Mutations in an antibody Fv directed at a RelE/StbE family toxin

The target is an addiction module toxin of the RelE/StbE family from Cruoricaptor ignavus. Its site combines hydrophobic strand and helix residues, a loop bearing acidic and aromatic side chains, and the C-terminus. All structures and binding effects described here come from computational prediction rather than laboratory testing.

Target sequence: MAEIEIFWSEIAINQRKDIVKYWNKRNGNSNYSNRLNRLINKKLNTVKLHPKIGTLIENFDARMLHIENFGLVYQLKTNQVRILAFWDQRQDPEKLLEC

Starting Fv: VH: QVQLQQSDAELVKPGASVKISCKASGYNFSSHTIHWAKQKPEQGLEWIGYIFSLLELLKYNEKFKGKATLTADKSSSTAYMQLNSLTSEDSAVYFCKRGLYDHWGQGTTLTVSS VL: DIQMTQSPASLSVSVGETVTITCRASENIKNKLAWYQQKQGKSPQLLVYAASKLADGVPSRFSGSGSGTQYSLKINSLQSEDFGSYYCQHYRITPFTFGGGTRLEIK

The predicted pose of the binder on its target:
């Protein structure tokens, strides 16, 4: 079985960084952001084993997973999982689907 | 304020190509799709396709594959549609639109005349 | 491809009347439907999205309803500025097809 690589888009990287910065500042420590980063890594390991586990976003040929209150949007390519977006869905759970 | 400003009307000869622009302002250009639609005089609207710069996605209505080519330039916040091998059947008003339903450009009239 | 059948194609009515325009989809579009108004020589303008949600600034005399394959746009107490063309469009699965349109004319 070919090894699946994880690639983070520049936008998804920045979204993740902004979320980490927000919670570190709000909490005055990194406890939540460290837990969130562990949850992200665990979920990505699951995606490597089961690439089609995310909910299909029909109009964008992409898939979405939930990690806490965040959506992780990814696209499958040959031997690659491309992380396209990572953002808070609580206020608008279908926001990306309506772009 | 979200705005989509399309390029001016075009009068071209059969067989030529044309490139219509759609300049976006008032939002983060890459965060939404840009869709294109065709409207012939006294006829309905046809969806051509979309480009989504954030996700690097591109979709075409099968009817327009080979006729239309969609591109975008993030640095200028501008989407483009090129139409090739023009015939009189391509004479129409062409619209760009932000997102699945959100904001429309003012339209660009294309006239293909011998 | 999902076909959208819009009716009526044209309608002649008087100010103050109530109008209903319908769109039927060839398969379930899961409320992913928009309604647009187009004045002659202008671009379309959003009236309703998600089948029933009114766009900002649209008068409350407009309403959308429906689910599955059957959808309607209703205009209560028609005003003179409401004359023009109306289109539905689904946005579930590409291609995002439009209905054939309804021309609303003053009687």
């Amino acid at each position: 079985m070919a090894e699946i690589e994880i690639f983070w888009s520049e936008i998804a990287i920045n979204q993740r960084k902004d979320i980490v910065k927000y919670w570190n500042k709000r909490n005055g420590n990194s406890n939540y952001s460290n837990r969130l980063n562990r949850l992200i890594n665990k979920k990505l390991n699951t995606v490597k084993l089961h690439p089609k586990i995310g909910t299909l976003i029909e109009n964008f040929d992409a898939r979405m997973l939930h990690i806490e209150n965040f959506g992780l949007v990814y696209q499958l390519k040959t031997n690659q999982v491309r992380i396209l977006a990572f953002w808070d869905q609580r206020q608008d759970p279908e926001k990306l689907l309506e772009c | 304020q979200v705005q989509l400003q399309q390029s001016d009307a075009e009068l071209v000869k059969p067989g030529a190509s044309v490139k219509i622009s759609c300049k976006a302002s008032g939002y983060n250009f890459s965060s939404h799709t840009i869709h294109w639609a065709k409207q012939k005089p006294e006829q309905g609207l046809e969806w051509i396709g979309y480009i989504f710069s954030l996700l690097e996605l591109l979709k075409y209505n099968e009817k327009f594959k080979g006729k239309a080519t969609l591109t975008a330039d993030k640095s200028s916040s501008t989407a483009y549609m090129q139409l090739n091998s023009l015939t009189s059947e391509d004479s129409a008003v062409y619209f760009c639109k932000r997102g699945l339903y959100d904001h429309w450009g003012q339209g660009t009239t294309l006239t293909v005349s011998s | 491809d999902i076909q959208m059948t819009q009716s009526p194609a044209s309608l002649s009515v008087s100010v103050g009347e109530t109008v209903t325009i319908t769109c039927r989809a060839s398969e379930n579009i899961k409320n992913k439907l928009a309604w647009y108004q187009q004045k002659q020589g202008k671009s379309p303008q959003l009236l309703v999205y998600a089948a029933s949600k009114l766009a900002d600034g649209v008068p409350s005399r407009f309403s959308g309803s429906g689910s599955g394959t059957q959808y309607s746009l209703k205009i209560n107490s028609l005003q003179s500025e409401d004359f023009g063309s109306y289109y539905c469009q689904h946005y579930r699965i590409t291609p995002f097809t439009f209905g054939g349109g309804t021309r609303l004319e003053i009687k």

Numbering is sequential along each chain. Initially, heavy-chain T33, Y50, F52 and L57 surround target F60, while heavy-chain L54 and L55 meet target I11 and L84. Heavy-chain H32 and L100 lie against the target's C-terminus, and light-chain CDR-L3 engages target E58 and N59.

Variant 1. Following heavy-chain L57Y and light-chain F96Y, the complex is predicted to be less stable. The original residues, in CDR-H2 and CDR-L3, contact target F60 and N59 respectively. Both mutations add bulk and a hydroxyl, but the variant has no reliable pose to show whether either interferes.

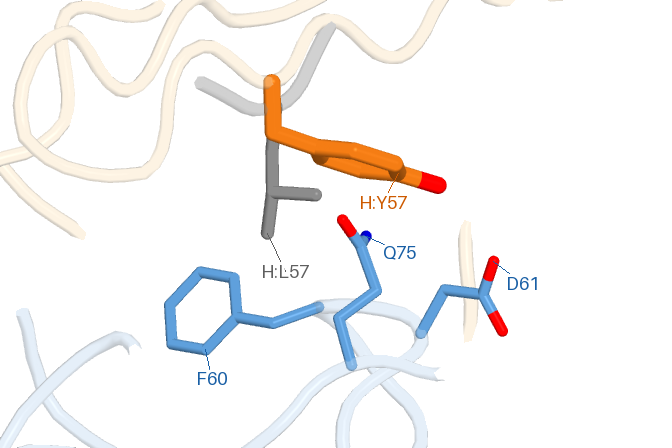
Heavy-chain L57Y overlaid on the parent pose near target F60, D61 and Q75, with the old side chain gray, the new orange and target residues blue. These views use one predicted model apiece and draw its polar contacts as dashes; only those that persist from model to model count as bonds in the text.

Variant 2. Heavy-chain L55I, L57S and L100H: probable impairment of modelled binding. The leucines rest against target L84, F60 and E98 respectively, and the variant cannot be placed with confidence. Serine and histidine may supply too little nonpolar surface.

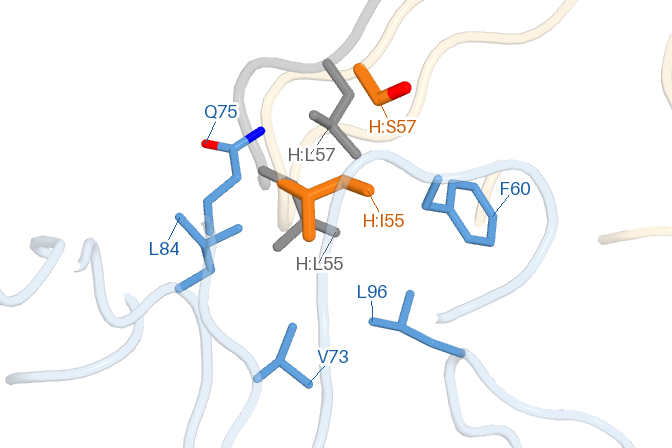
Heavy-chain L55I and L57S with target F60, V73, Q75, L84 and L96.

Variant 3. For heavy-chain E56R and L57V, the predicted outcome is a loss of affinity. Heavy-chain E56 grazes target R82, so arginine could introduce repulsion, while the shorter valine may fall short of target F60. The new geometry is uncertain.

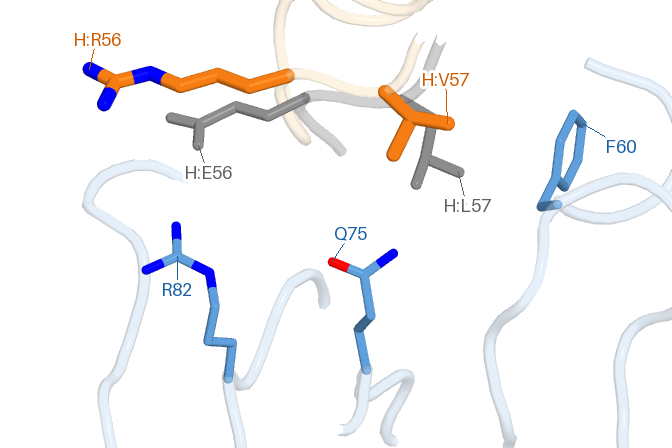
Heavy-chain E56R and L57V overlaid on the parent pose near target F60, Q75 and R82.

Variant 4. With heavy-chain L54P, binding is expected to be on par with the parent sequence, which is kept. Proline only brushes target I11, but heavy-chain L55 takes up that packing, possibly compensating. Heavy-chain F52 also loses contact with target L96.

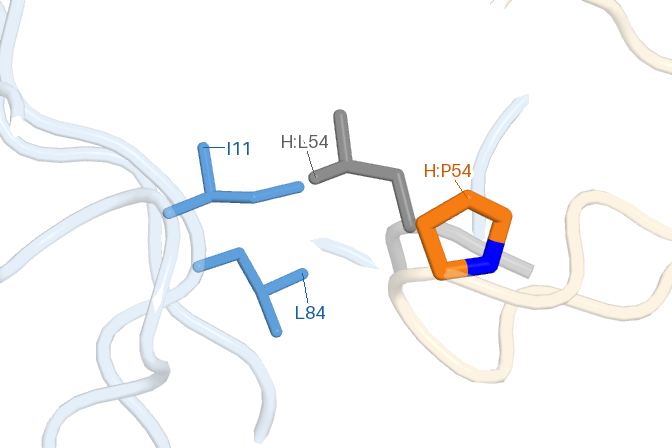
Heavy-chain L54P with target I11 and L84.

Variant 5. The heavy-chain L55I variant seems, in prediction, to bind less strongly than the parent sequence. Leucine sits against target L84 on a strand, whereas isoleucine yields no dependable pose. Since the two are isomers, this patch probably selects for shape and disfavors branching near the backbone.

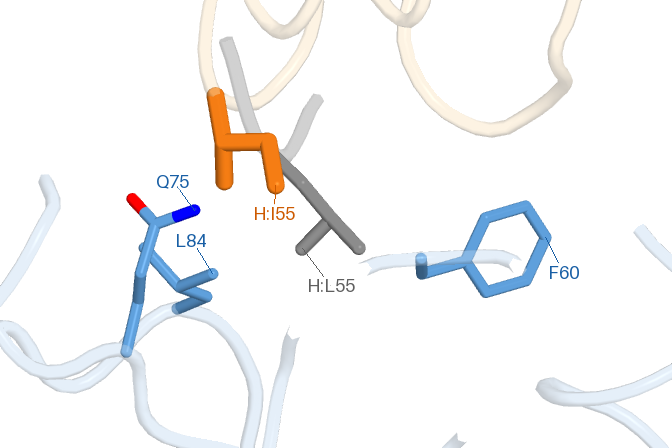
Heavy-chain L55I overlaid on the parent pose near target F60, Q75 and L84.

Variant 6. Following heavy-chain L57T and L100R, the modelled complex is less stable. Leucine contacts with target F60 and E98 give way to an unresolved arrangement. Arginine in CDR-H3 could in principle pair with target E98, but any such attraction appears insufficient in this combination.

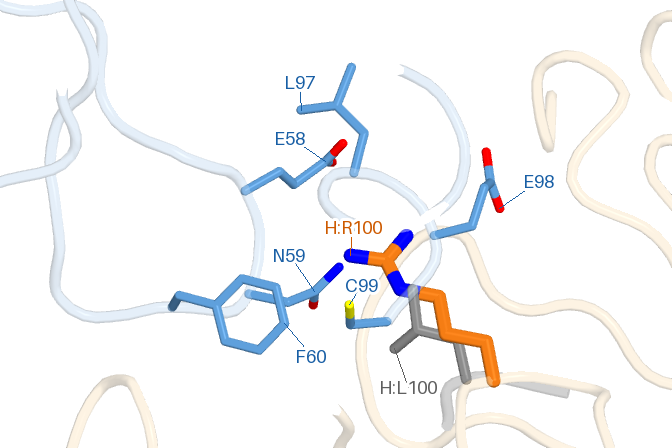
Heavy-chain L100R with target E58, N59, F60, L97, E98 and C99.

Variant 7. Heavy-chain S31I, Y50G and Y101D: probable impairment of computed binding. Heavy-chain Y50 contacts target F60 and hydrogen-bonds to the target N59 backbone, while heavy-chain S31 and Y101 only skim the C-terminus. Removing the ring at position 50 is a plausible cause, though it is not isolated and no clear pose emerges.

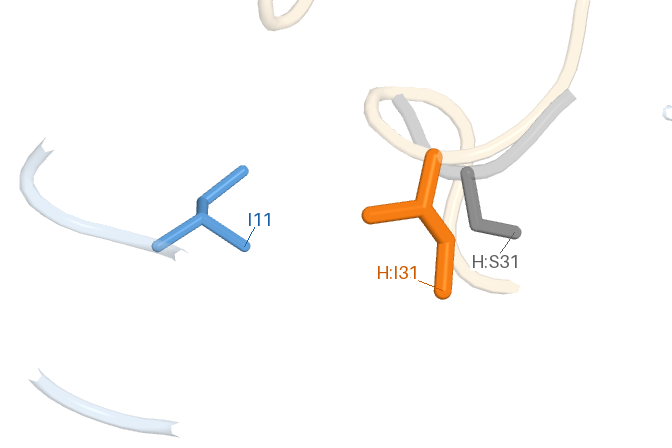
Heavy-chain S31I overlaid on the parent pose near target I11.

Variant 8. For heavy-chain F52G, L57M and K59D, the prediction is a loss of affinity. Glycine removes a ring that bridges target F60, L96 and C99, methionine alters another contact with target F60, and aspartate brings negative charge near target D61. With the pose undetermined, any of these could contribute.

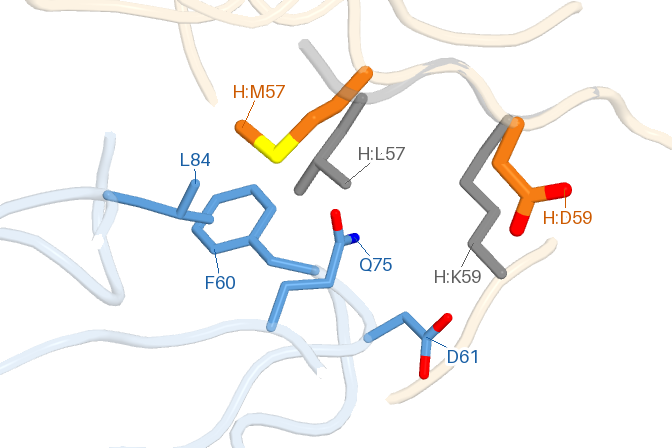
Heavy-chain L57M and K59D overlaid on the parent pose near target F60, D61, Q75 and L84.

Variant 9. With heavy-chain T33S and L54M and light-chain K30N, the Fv is predicted to bind better and becomes the parent sequence. Serine preserves threonine's packing against target F60 and its hydrogen bond to the target C99 backbone. Methionine trades target I11 for A85, perhaps helped by its flexibility, and asparagine, like lysine, hardly reaches target E58. Heavy-chain L100 gains contact with target F60, while heavy-chain Y50 loses its hydrogen bond. No single mutation can be credited.

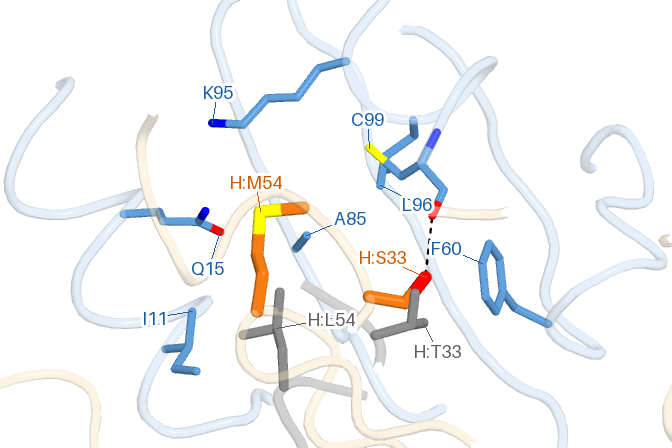
Heavy-chain L54M and T33S with target I11, Q15, F60, A85 and C99.

Variant 10. The variant with heavy-chain Y50R and L100E and light-chain I93L seems, as modelled, to bind far less strongly than the parent sequence. Both original heavy-chain residues touch target F60, and the isoleucine touches target E58. No trustworthy pose results, possibly because burying charges beside the phenyl ring is costly.

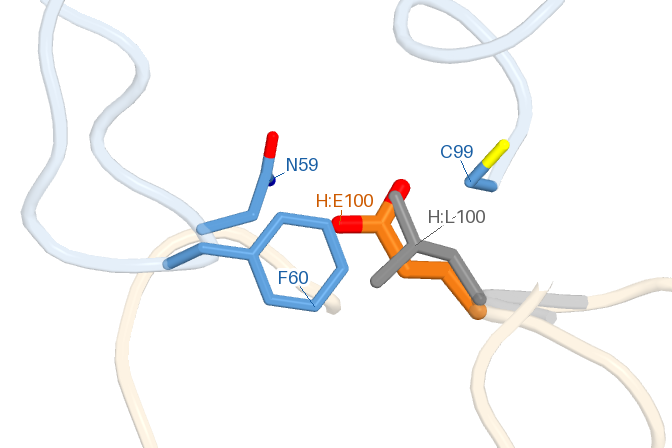
Heavy-chain L100E overlaid on the parent pose near target N59, F60 and C99.

Variant 11. Following heavy-chain L100N and light-chain I93F, the predicted complex is much less stable. The original pair covers target E58, N59 and F60, and the new contacts cannot be assigned. Asparagine may be too polar for this loop, or phenylalanine too large.

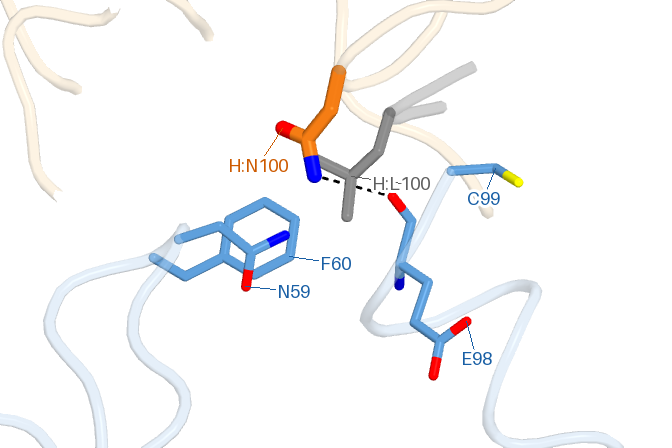
Heavy-chain L100N with target N59, F60, E98 and C99.

Variant 12. Light-chain K32Y: probable improvement in predicted binding, and the mutation is carried forward. The CDR-L1 lysine makes only marginal contact with target N59, whereas tyrosine lies against both N59 and L97. Its broad ring plausibly helps by spanning the target's loop and C-terminal helix.

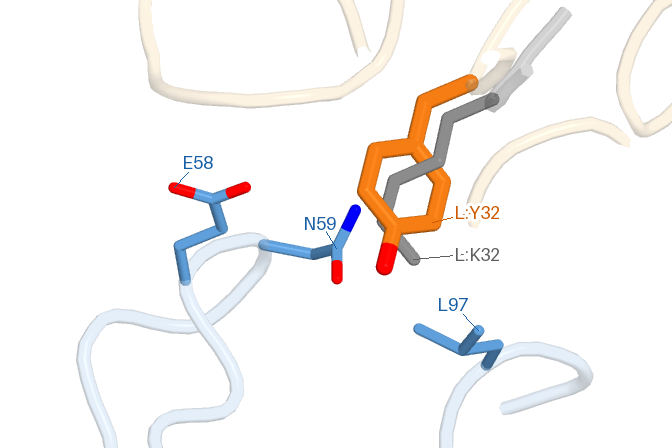
Light-chain K32Y with target E58, N59 and L97.

Variant 13. For heavy-chain E56L and L57I, the predicted outcome is a large loss of affinity. In the current parent sequence these positions meet target I11 and L84 respectively. The variant has no settled pose, and the old contacts do not explain why hydrophobic replacements fare so poorly beside hydrophobic partners.

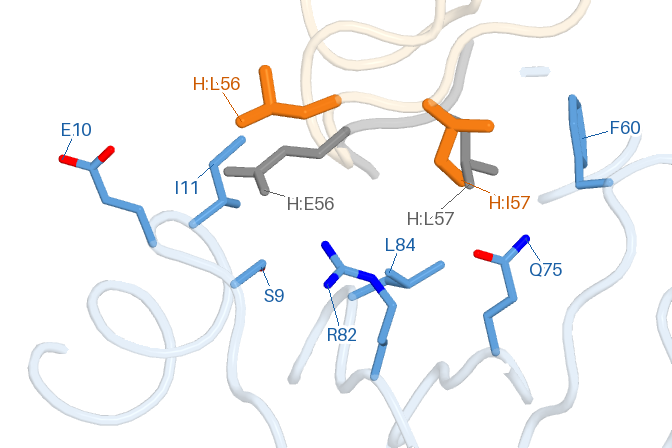
Heavy-chain E56L and L57I overlaid on the parent pose near target I11, F60, R82 and L84.

Variant 14. With heavy-chain L55E and E56P, the Fv is expected to be a far poorer binder. The leucine covers target V73 and L84, an unfavorable setting for a carboxylate. Proline replaces the glutamate against target I11 and may distort CDR-H2. No reliable pose supports either explanation directly.

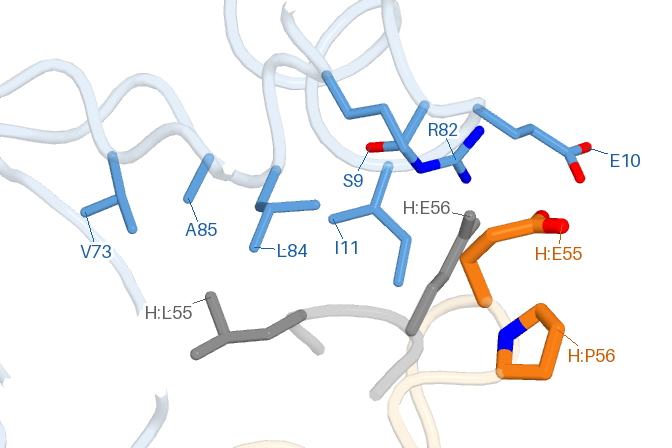
Heavy-chain L55E and E56P overlaid on the parent pose near target I11, V73 and L84.

Variant 15. The variant with heavy-chain M54L and light-chain I93L is predicted to bind about as strongly as the parent sequence, and is not adopted. Either residue at heavy-chain 54 only brushes target I11, Q15 and L84, and light-chain 93 stays against target E58. These conservative exchanges appear to preserve the packing.

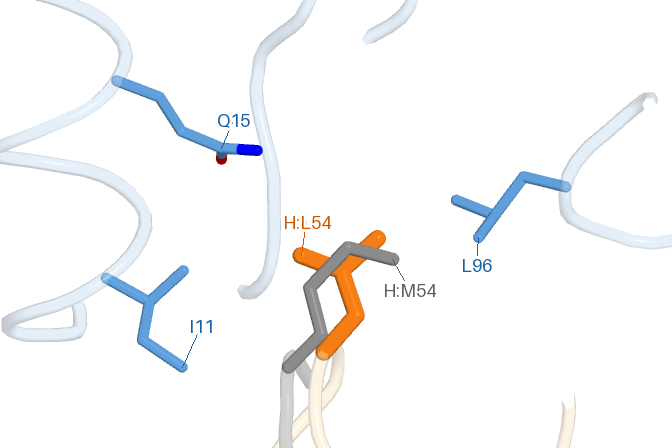
Heavy-chain M54L with target I11, Q15 and L96.

Variant 16. Following heavy-chain S31L and H32A, the computed complex is far more stable, and both CDR-H1 mutations are retained. Serine scarcely reaches target C99, whereas leucine packs against target W87, D92 and L96. Alanine contacts target L96, giving up histidine's packing against C99 and hydrogen bond to the E98 backbone. Elsewhere, heavy-chain Y27 meets target L96, heavy-chain R98 forms a salt bridge with target E94, and the backbones of heavy-chain L100 and target C99 form a hydrogen bond. Together, the larger hydrophobe and its smaller neighbor may let the target's C-terminal segment settle more closely.

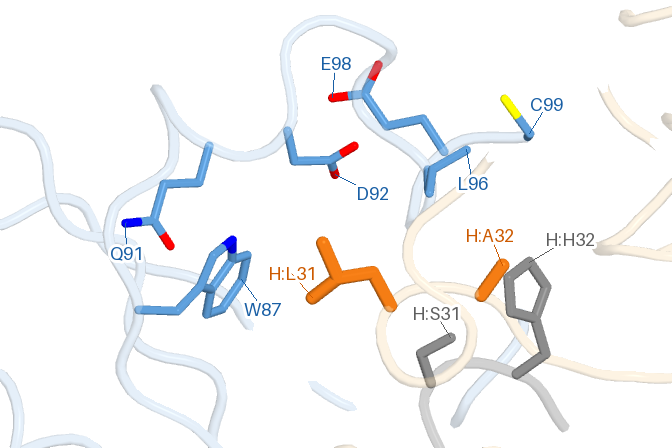
Heavy-chain S31L and H32A with target W87, D92, L96, E98 and C99.

Variant 17. Heavy-chain M54L and L58I with light-chain N30K: probable large impairment of predicted binding. Leucine keeps methionine's contacts with target A85 and W87, heavy-chain 58 has no consistent target contact in either form, and lysine turns a glancing contact with target E58 into a salt bridge. These contacts do not account for the loss.

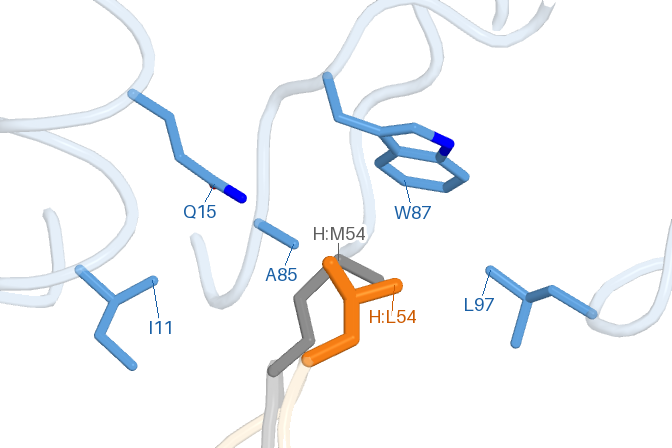
Heavy-chain M54L with target I11, Q15, A85, W87 and L97.

The best design is variant 16, which carries heavy-chain S31L, H32A, T33S and L54M and light-chain K30N and K32Y. It has a confidently modelled interface and is predicted to bind far better than the starting Fv.

Final Fv: VH: QVQLQQSDAELVKPGASVKISCKASGYNFSLASIHWAKQKPEQGLEWIGYIFSMLELLKYNEKFKGKATLTADKSSSTAYMQLNSLTSEDSAVYFCKRGLYDHWGQGTTLTVSS VL: DIQMTQSPASLSVSVGETVTITCRASENINNYLAWYQQKQGKSPQLLVYAASKLADGVPSRFSGSGSGTQYSLKINSLQSEDFGSYYCQHYRITPFTFGGGTRLEIK

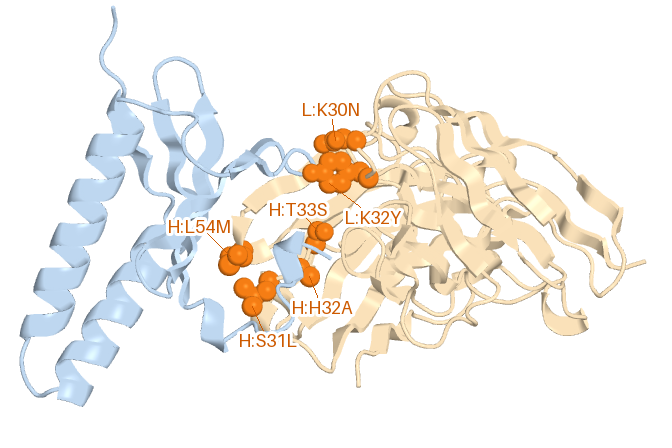
The final complex, with the target pale blue, the binder pale orange and side chains that differ from the start as orange spheres.

The predictions favor a binder that encloses target F60 while also covering the C-terminal segment. Around target F60, they favor aromatics at heavy-chain 50 and 52, a small hydroxyl side chain at 33 and leucine at 100. Target W87 and L96 suit leucine at heavy-chain 31 paired with alanine at 32, supported by heavy-chain Y27 and M54, while target N59 and L97 suit tyrosine at light-chain 32. The patch at target V73 and L84 prefers leucine at heavy-chain 55, even over isoleucine. Heavy-chain R98 and light-chain R92 supply positive partners for target E94 and E58.

The predictions disfavor removing the CDR-H2 aromatics, placing polar or charged residues at heavy-chain 100, and altering heavy-chain E56 or L57, although this evidence comes entirely from combined mutations. Neither added hydrophobicity nor an extra salt bridge guarantees better predicted binding.